A methionine on one of the target's strands lay at the heart of this site, touched by two helices of the starting binder and accompanied by further methionines and several aromatic side chains. The target was a VOC family protein from a Clostridiales bacterium, and the binder was a 78-residue minibinder. Every complex described here was a computer model, and every outcome was a prediction drawn from such models rather than a measurement.

Target sequence: MIEVYLSFNGNAAEAAAFYQQVFDAPEPYIMRFSDMPREEQEQTPPGAEDLVMYANVKTYAGDIMMSDMMPGTSVTPNEGVWITFSHEDLGRLRKHFDALAKDGEVIMPLEQTFFSKLYGQVKDKFGFYWMIMSPE

Starting binder sequence: RRRRRRLRRTRLVRVEDDAGRSADVPVADPGAVDDLDEEDLFDILVAAYRTISRQGVYSRQATNVLAMSAHLVYRKRQ

Backbone model:
Amino acid sequence: MIEVYLSFNGNAAEAAAFYQQVFDAPEPYIMRFSDMPREEQEQTPPGAEDLVMYANVKTYAGDIMMSDMMPGTSVTPNEGVWITFSHEDLGRLRKHFDALAKDGEVIMPLEQTFFSKLYGQVKDKFGFYWMIMSPE
Amino acid sequence: RRRRRRLRRTRLVRVEDDAGRSADVPVADPGAVDDLDEEDLFDILVAAYRTISRQGVYSRQATNVLAMSAHLVYRKRQ
Repeated sequence: MIEVYLSFNGNAAEAAAFYQQVFDAPEPYIMRFSDMPREEQEQTPPGAEDLVMYANVKTYAGDIMMSDMMPGTSVTPNEGVWITFSHEDLGRLRKHFDALAKDGEVIMPLEQTFFSKLYGQVKDKFGFYWMIMSPE
Repeated sequence: RRRRRRLRRTRLVRVEDDAGRSADVPVADPGAVDDLDEEDLFDILVAAYRTISRQGVYSRQATNVLAMSAHLVYRKRQ
């Protein structure tokens, strides 16, 4: 099995809620640094308390794992990695594509192509790249 | 809790930051994960966080170690 693990610069909780809405997923699992025992929180850097140590959005097509980078480090998504959602239900493809595109950038509109009944490309609002397609 | 009988249930993973600081972080031993319950895995996660936070090694490696330790807690709950 290959699973998706996404890194964020402080907004992983917002992203978890977003992907929950995109995929109609159950309530995300979220563990924050503030979920550590009180005695351990005295050493937590200022501003890190609400950062996500680990989150999981359990979709019908697989889990999306997420975390925030600890203070002092950062990450940048790049166009060299694409998350592909493939499904035979064209209505689901349209729904997920339109939701992923909210406040994002449509790179290729979701339309019929010579190789697929529906194919589209979107950069979501968090900067991650998606291919949405039918298997045929 | 009976932590002493499970002392060989952990191993150390070295994490470093860009300034050359390092920490040896306790994680669940791969061979023991299936035998550890959620409480044990959470205690290991807390120990990992304590080590990282007290030594101030806030790096990409440390972030990933904490996330994967927290993932084990999540997975045990499933």

That central residue was the target's Met53. In the starting complex, the binder's second helix lay against the target's Met31, Phe33, Met36 and Pro37 and the helix bearing Glu40 and Gln43. The binder's third helix ran from the target's loop at Met69 and Met70 across strands carrying Tyr5, Tyr54 and Tyr29. Each round made one or two substitutions in the current lead, the best design up to that point, and was compared with it.

The first round changed the binder's Phe42 to Tyr and Ala70 to Val, and the pair was predicted to be harmless, with no real gain. Phe42, in the second helix, had rested on the target's Met31, Met36 and Pro37, whereas the more polar tyrosine kept only Pro37. In the third helix, valine retained alanine's contacts with the target's Met53 and Tyr54 and also reached Tyr29 and Met31. The binder's Leu45 and Thr63 meanwhile lost touch with the target's Met53 and Met69, respectively. Gains and losses may have cancelled, and neither substitution was kept.

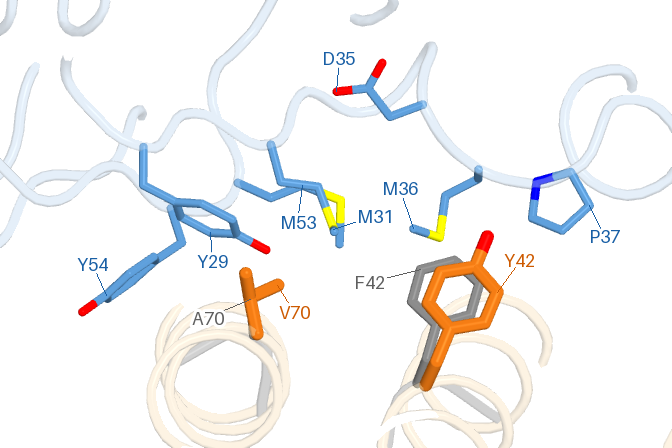
The binder's Phe42 to Tyr and Ala70 to Val near the target's Tyr29, Met31, Met36, Pro37, Met53 and Tyr54, with old side chains in gray, new ones in orange and target residues in blue. Dashes in these pictures mark polar contacts in a single prediction; the text counts only contacts that most of the models share.

Round two took Arg54 to Ile, which was predicted to be tolerated but to bring no benefit. At this position in the binder's second helix, both side chains only grazed the target's Gln43. Trading a long cation for a branched hydrocarbon probably mattered little because so little of either met the target. Arginine stayed.

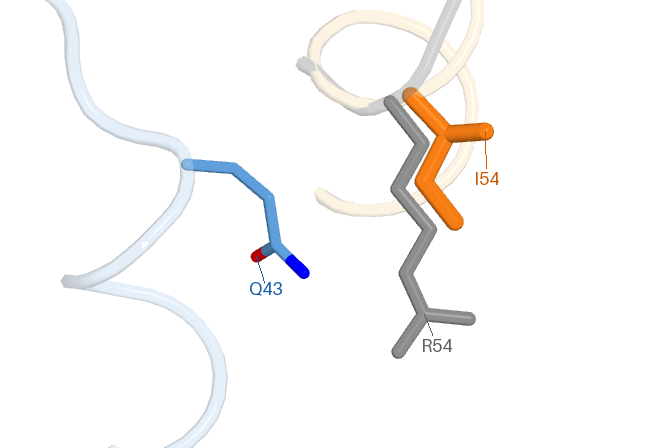
The binder's Arg54 to Ile beside the target's Gln43.

In round three, Ala67 to Lys was predicted to be harmful. The alanine, in the binder's third helix, sat against the target's Tyr5, as did the lysine. Nearby, however, the binder's Leu66 came away from the target's Met53, and its Met68 from Tyr5. Farther along the helix, Val73 met the target's Met31, and Tyr74 and Arg77 gained hydrogen bonds to the target's Lys58 and Tyr29. The pattern suggested that a long, charged side chain had shifted the helix at a cost the new contacts could not repay. The lead was unchanged.

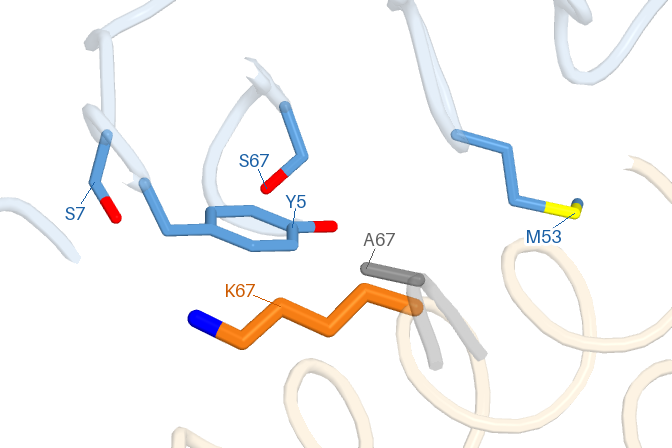
The binder's Ala67 to Lys with the target's Tyr5, Ser7, Met53 and Ser67.

For Gln78 to Ile, in round four, the predicted effect was neutral. This was the binder's C-terminal residue, just beyond the third helix, and it made only glancing contact with the target's Lys58 in either form. A hydrophobic side chain apparently found little to bury there, and the substitution was dropped.

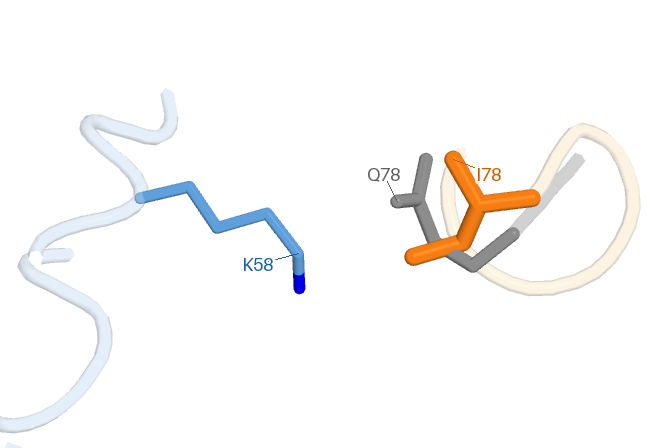
The binder's Gln78 to Ile next to the target's Lys58.

Round five changed Leu66 to Ala, with a negative predicted effect. From the binder's third helix, leucine had reached into a hydrophobic cluster formed by the target's Phe33, Met53 and Met70. Alanine touched only Met53. Its methyl group probably left a gap where the leucine had bridged three separate stretches of the target chain, so Leu66 was retained.

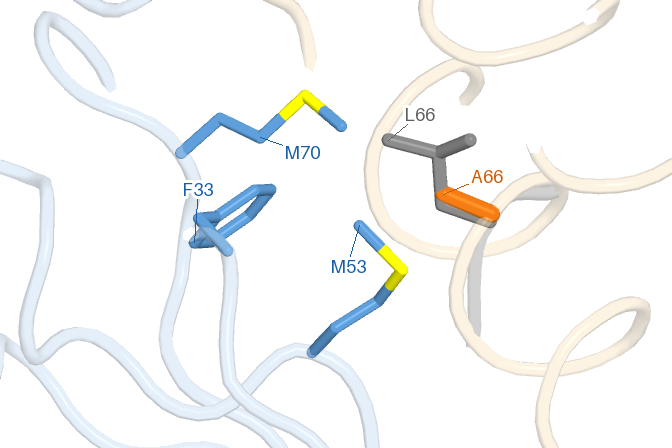
The binder's Leu66 to Ala among the target's Phe33, Met53 and Met70.

Thr10 to Ser, the substitution of round six, was predicted to be helpful. The position lay in the binder's first strand, and neither residue had a lasting contact with the target. The one change at the interface was a new hydrogen bond from the binder's Arg77 to the target's Tyr29, but that bond had also appeared in the weaker design of round three. The contacts therefore did not explain the gain. The Ser10 design became the current lead.

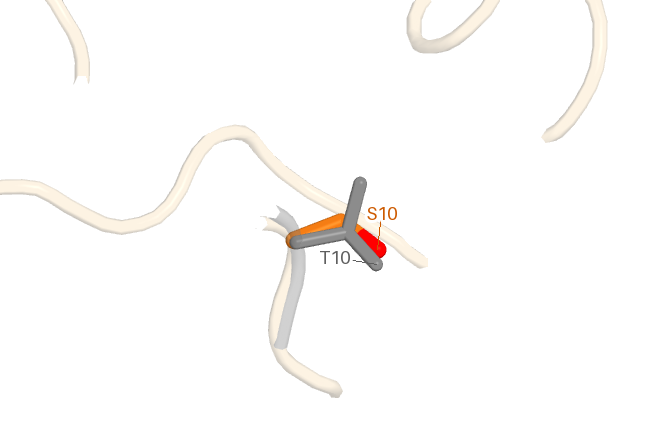
The binder's Thr10 to Ser, with no target residue close enough to be drawn.

Round seven took Val46 to Tyr and was predicted to be severely damaging. Valine, in the binder's second helix, had fitted against the target's Pro37 and Glu40, and tyrosine held on to Pro37 alone. The disturbance spread to the third helix, where the binder's Asn64 lost a hydrogen bond to the target's Tyr5, and Ala70 exchanged the target's Met53 for Met31. A large ring seemed too much for this spot and may have pushed the binder out of position. Valine remained.

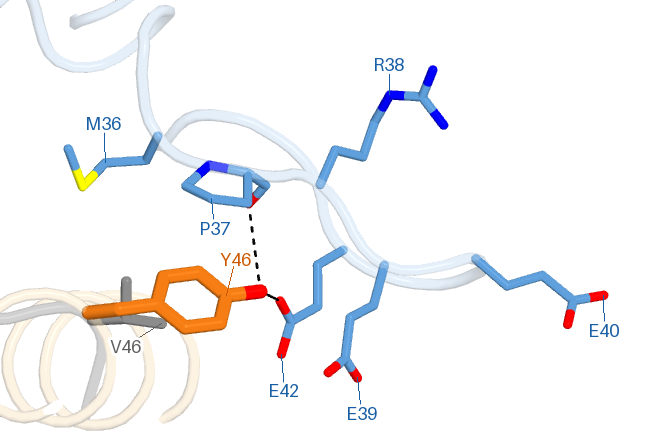
The binder's Val46 to Tyr beside the target's stretch from Met36 to Glu40.

In round eight, Ala70 to Gly was predicted to be tolerated, ranking about level with the current lead. The binder's alanine had lain on the target's Met53 and Tyr54, while glycine merely brushed Met31 and Tyr54. Glycine also tends to loosen a helix, yet no clear penalty emerged. Together with the valine of round one, this suggested some latitude among small residues at this position. Alanine was kept.

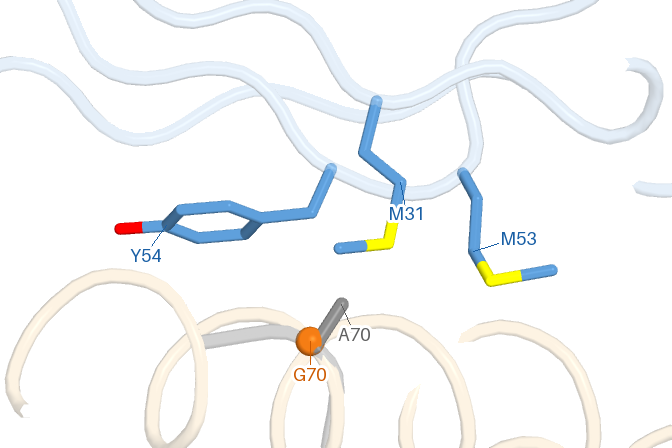
The binder's Ala70 to Gly near the target's Met31, Met53 and Tyr54.

Round nine combined Ala67 to Glu with Gln78 to Tyr, and the predicted effect was strongly negative. The binder's Ala67 had rested on the target's Tyr5, and Gln78 had skimmed Lys58, but the new design could not be placed reliably on the target, so its contacts could not be read. Glutamate was the likelier culprit, since lysine at position 67 had already fared poorly and isoleucine at position 78 had changed little. The pairing left that unproven, and both were discarded.

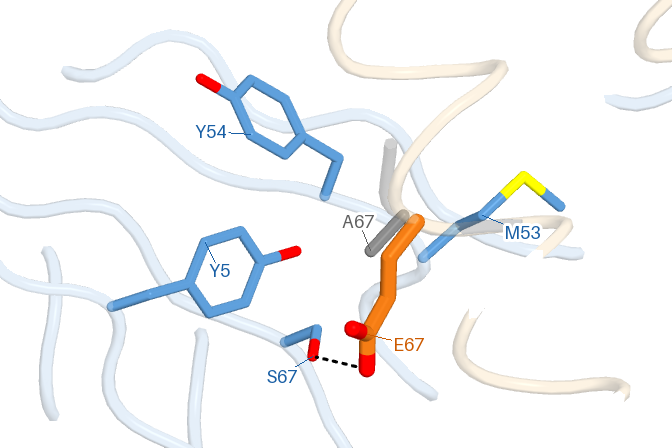
The binder's Ala67 to Glu with the target's Tyr5, Met53, Tyr54 and Ser67.

Arg50 to Asp and Met68 to Asp came together in round ten and were predicted to be harmful. Arg50, in the binder's second helix, had formed a salt bridge with the target's Glu40. Aspartate gained a hydrogen bond to the target's Gln43 but put a negative charge beside Glu40. In the third helix, Asp68 gave up the contact that methionine had made with the target's Tyr5, and the binder's Asn64 lost its hydrogen bond to the same ring. Turning attraction into repulsion was a plausible cause, although either substitution could have contributed. Neither was adopted.

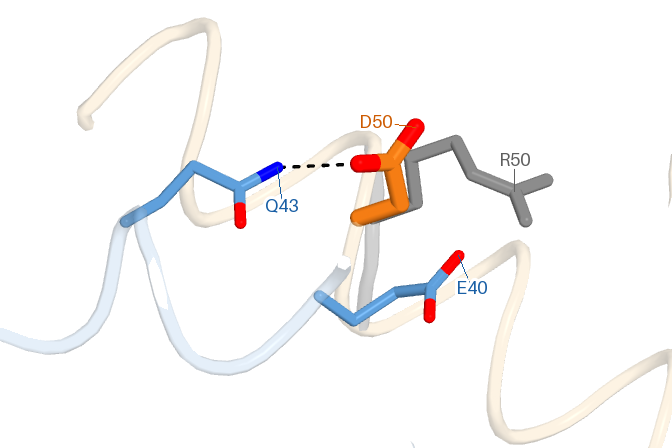
The binder's Arg50 to Asp facing the target's Glu40 and Gln43.

Round eleven paired Ala67 to Leu with Arg77 to Tyr, a combination predicted to be highly damaging. In the current lead, the binder's Ala67 met the target's Tyr5, and Arg77, at the end of the third helix, lay against the target's Tyr29 and hydrogen-bonded to it. The model gave no trustworthy arrangement for the altered complex, so this round alone could not divide the blame. The lead stood.

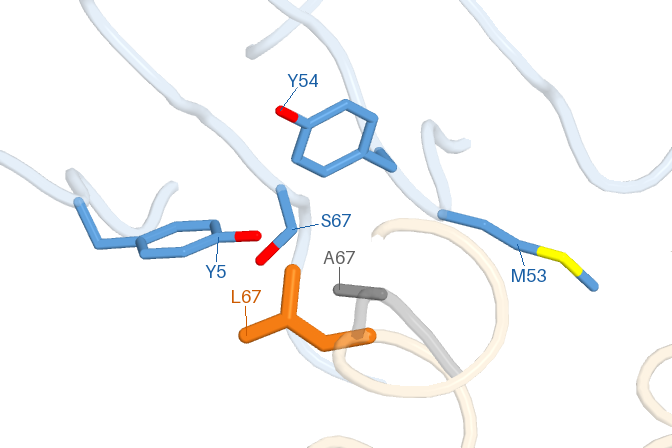
The binder's Ala67 to Leu, one of two substitutions in this design, with the target's Tyr5, Met53, Tyr54 and Ser67.

Round twelve made Ala67 to Leu by itself, and it was predicted to be very harmful. Leucine touched the target's Tyr54 as well as Tyr5, but its neighbors in the binder paid for this. Asn64 lost its hydrogen bond to Tyr5, Met68 left that ring, and Ala70 left the target's Tyr54. Leucine alone was thus enough to account for a large loss like that of the previous round. Every design with a bigger residue here, whether positive, negative or hydrophobic, had fared worse, which pointed to a lack of room beneath the helix. Ala67 stayed.

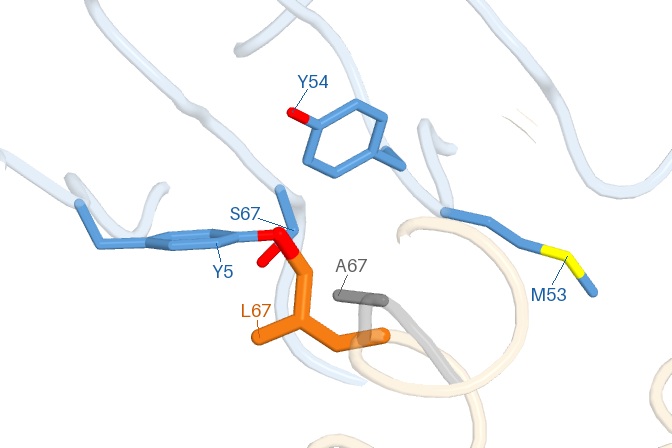
The binder's Ala67 to Leu as a single substitution, with the target's Tyr5, Met53, Tyr54 and Ser67.

In round thirteen, the binder's Ser53 to Met was predicted to be advantageous. Serine, in the second helix, had reached only the target's Gln43. Methionine kept that contact and extended to the target's Phe33, Pro45 and Met70, so its flexible, nonpolar chain probably filled a hydrophobic space that serine had left open. The gain came even though the binder's Arg60 lost a hydrogen bond to the backbone of the target's Ser74, and Met68 lost contact with the target's Tyr5. This design, carrying Ser10 and Met53, became the current lead.

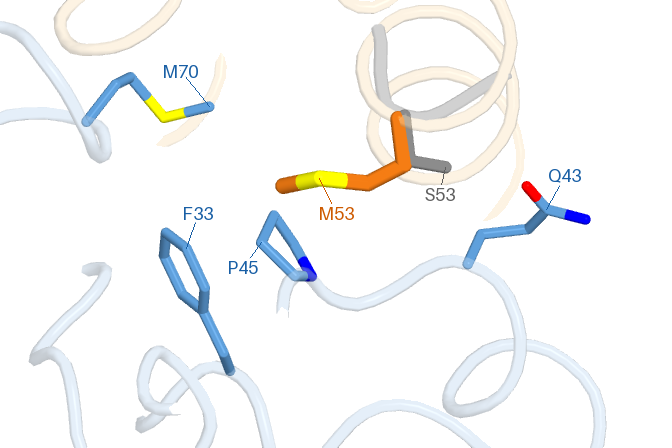
The binder's Ser53 to Met among the target's Phe33, Gln43, Pro45 and Met70.

For Tyr49 to Leu with Arg60 to Ile, in round fourteen, the predicted effect was about neutral. Tyr49, in the binder's second helix, had lain against the target's Phe33, Met36, Glu40 and Met53 and hydrogen-bonded to Thr44. Leucine kept the first three but lost Met53 and the bond. In the third helix, Ile60 added the target's Thr73 and Val75 to arginine's contact with Met69. Among other shifts, the binder's Met53 moved from the target's Phe33 and Pro45 toward Glu40 and Thr44. Added packing at one position may have offset losses at the other, and the pair was not carried forward.

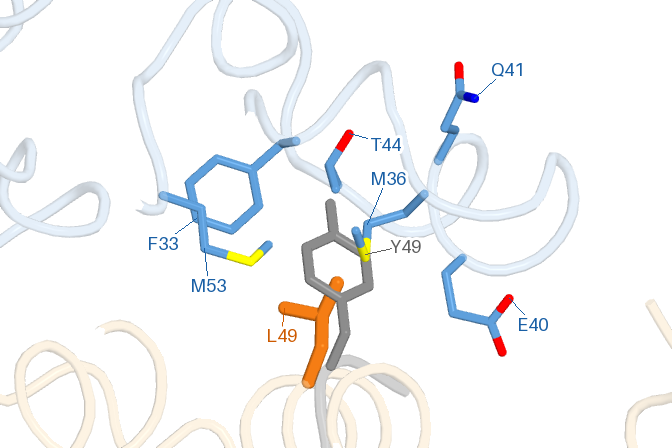
The binder's Tyr49 to Leu near the target's Phe33, Met36, Glu40, Thr44 and Met53.

Round fifteen changed Arg4 to Leu, which was predicted to be harmless but no improvement. The position lay in the binder's arginine-rich N-terminal loop, where neither side chain made a persistent contact with the target. Removing one charge there left the interface much as it had been, and the current lead was retained.

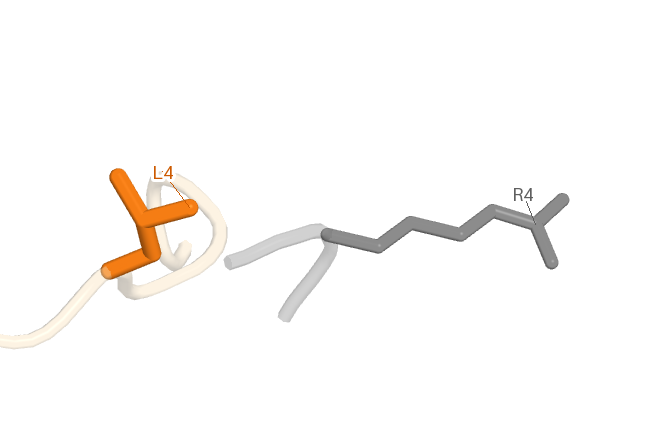
The binder's Arg4 to Leu, with the old binder laid onto the new pose and no target residue near enough to be drawn.

Tyr49 to Phe followed in round sixteen and was predicted to be tolerated, without a gain. Phenylalanine preserved the ring's contacts with the target's Phe33, Met36, Glu40 and Met53. With the hydroxyl gone, the hydrogen bond to the target's Thr44 disappeared, and the binder's Met53 also slipped off the target's Pro45. As with leucine earlier, the result suggested that hydrophobic packing mattered more at position 49 than the hydrogen bond did. Tyrosine stayed.

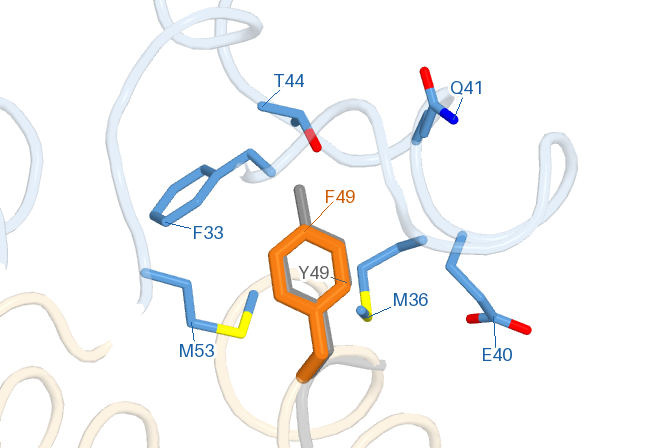
The binder's Tyr49 to Phe with the target's Phe33, Met36, Glu40, Thr44 and Met53.

In round seventeen, Phe42 to Leu had a negligible predicted effect. In the current lead the binder's phenylalanine lay on the target's Met36 and Pro37, whereas leucine had no consistent contact at all. These contacts evidently contributed little, in keeping with round one, where tyrosine had also shed some of them. The substitution was not kept.

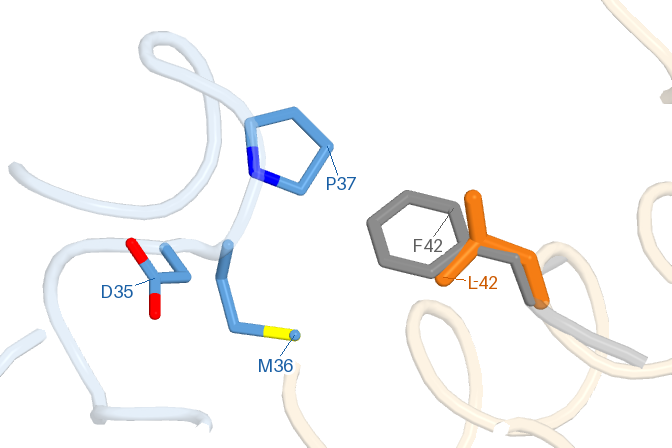
The binder's Phe42 to Leu beside the target's Asp35, Met36 and Pro37.

Round eighteen joined Ile52 to Phe with Arg77 to Leu, and the predicted effect was positive. Ile52, in the binder's second helix, had by now only a marginal contact with the target's Met70, but phenylalanine settled against it, a pairing of ring and sulfur that is often favorable. Leu77 still lay on the target's Tyr29, though without arginine's hydrogen bond. The binder's Tyr58, Ala62 and Leu66 gained contacts with the target's Pro71, Met70 and Phe33, respectively. In exchange, the binder's Met53 left Met70, and Tyr74 lost a hydrogen bond to the target's Lys58. Closer packing around the Met70 loop was a reasonable explanation, but neither substitution was tested alone. Both entered the current lead.

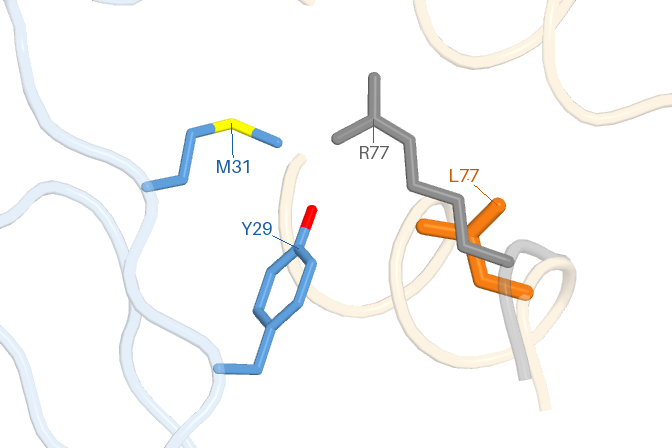
The binder's Arg77 to Leu near the target's Tyr29 and Met31.

Round nineteen tried Arg4 to Leu on this newer lead, and it was again predicted to be harmless, with no advantage. The binder's N-terminal position remained out of steady contact with the target. The binder's Met53 lost its contact with the target's Phe33, with no evident link to the substitution or effect on the outcome. Arginine was kept.

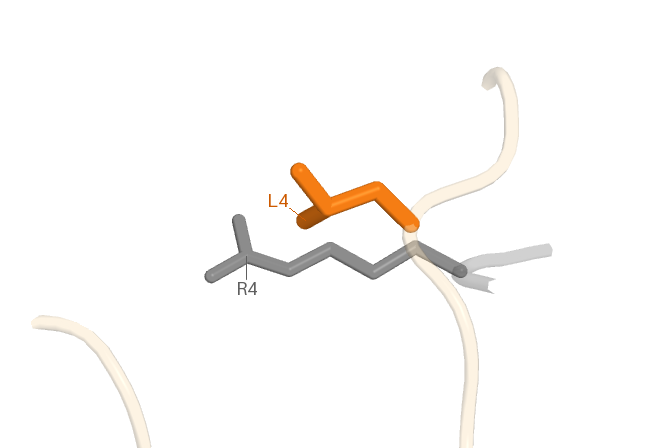
The binder's Arg4 to Leu in the newer lead, with no target residue within drawing range.

The best design overall was that of round eighteen, which carried Thr10 to Ser, Ile52 to Phe, Ser53 to Met and Arg77 to Leu. Its predicted binding was far better than that of the starting design, and its interface was modeled with confidence.

Final binder sequence: RRRRRRLRRSRLVRVEDDAGRSADVPVADPGAVDDLDEEDLFDILVAAYRTFMRQGVYSRQATNVLAMSAHLVYRKLQ

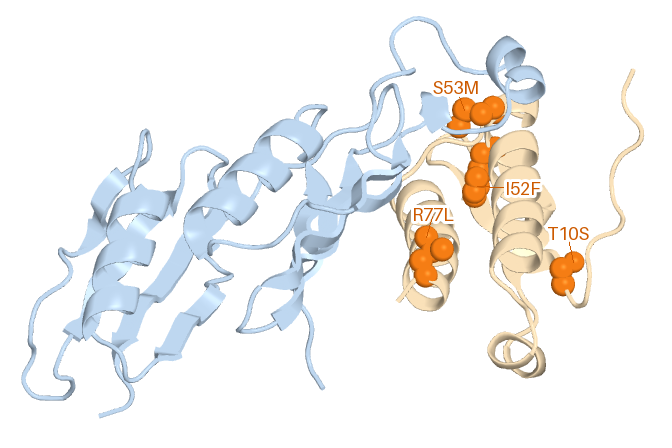
The whole final complex, with the target in pale blue, the binder in pale orange and the side chains that differ from the start as orange spheres.

The predictions favored a binder that filled the hydrophobic surface around the target's Phe33, Pro45, Met53 and Met70. On the binder, that meant leucine rather than alanine at position 66, methionine rather than serine at 53, and a sizable hydrophobic residue at 49, where the hydroxyl was dispensable. Phe52 against the target's Met70 and Leu77 against its Tyr29 were favored as a pair, and Ser10 was favored for reasons the contacts did not reveal. The binder's Leu45, Tyr58, Thr63, Asn64, His71 and Tyr74 also made contacts in the final model, with the last three hydrogen-bonding to the target's Tyr5, Tyr54 and Asn56, but they were never varied.

The predictions also favored keeping the close-fitting positions small, with alanine at binder position 67 against the target's Tyr5 and valine at 46 against its Pro37 and Glu40. Arginine at 50 suited the charge of Glu40, though it was only replaced as part of a pair. Binder positions 4, 42, 54, 70 and 78 each accepted a substitution with little predicted change. What the models argued against was a larger side chain at 67, a bulky ring at 46, a gap at 66 and, less certainly, an acidic residue facing the target's Glu40.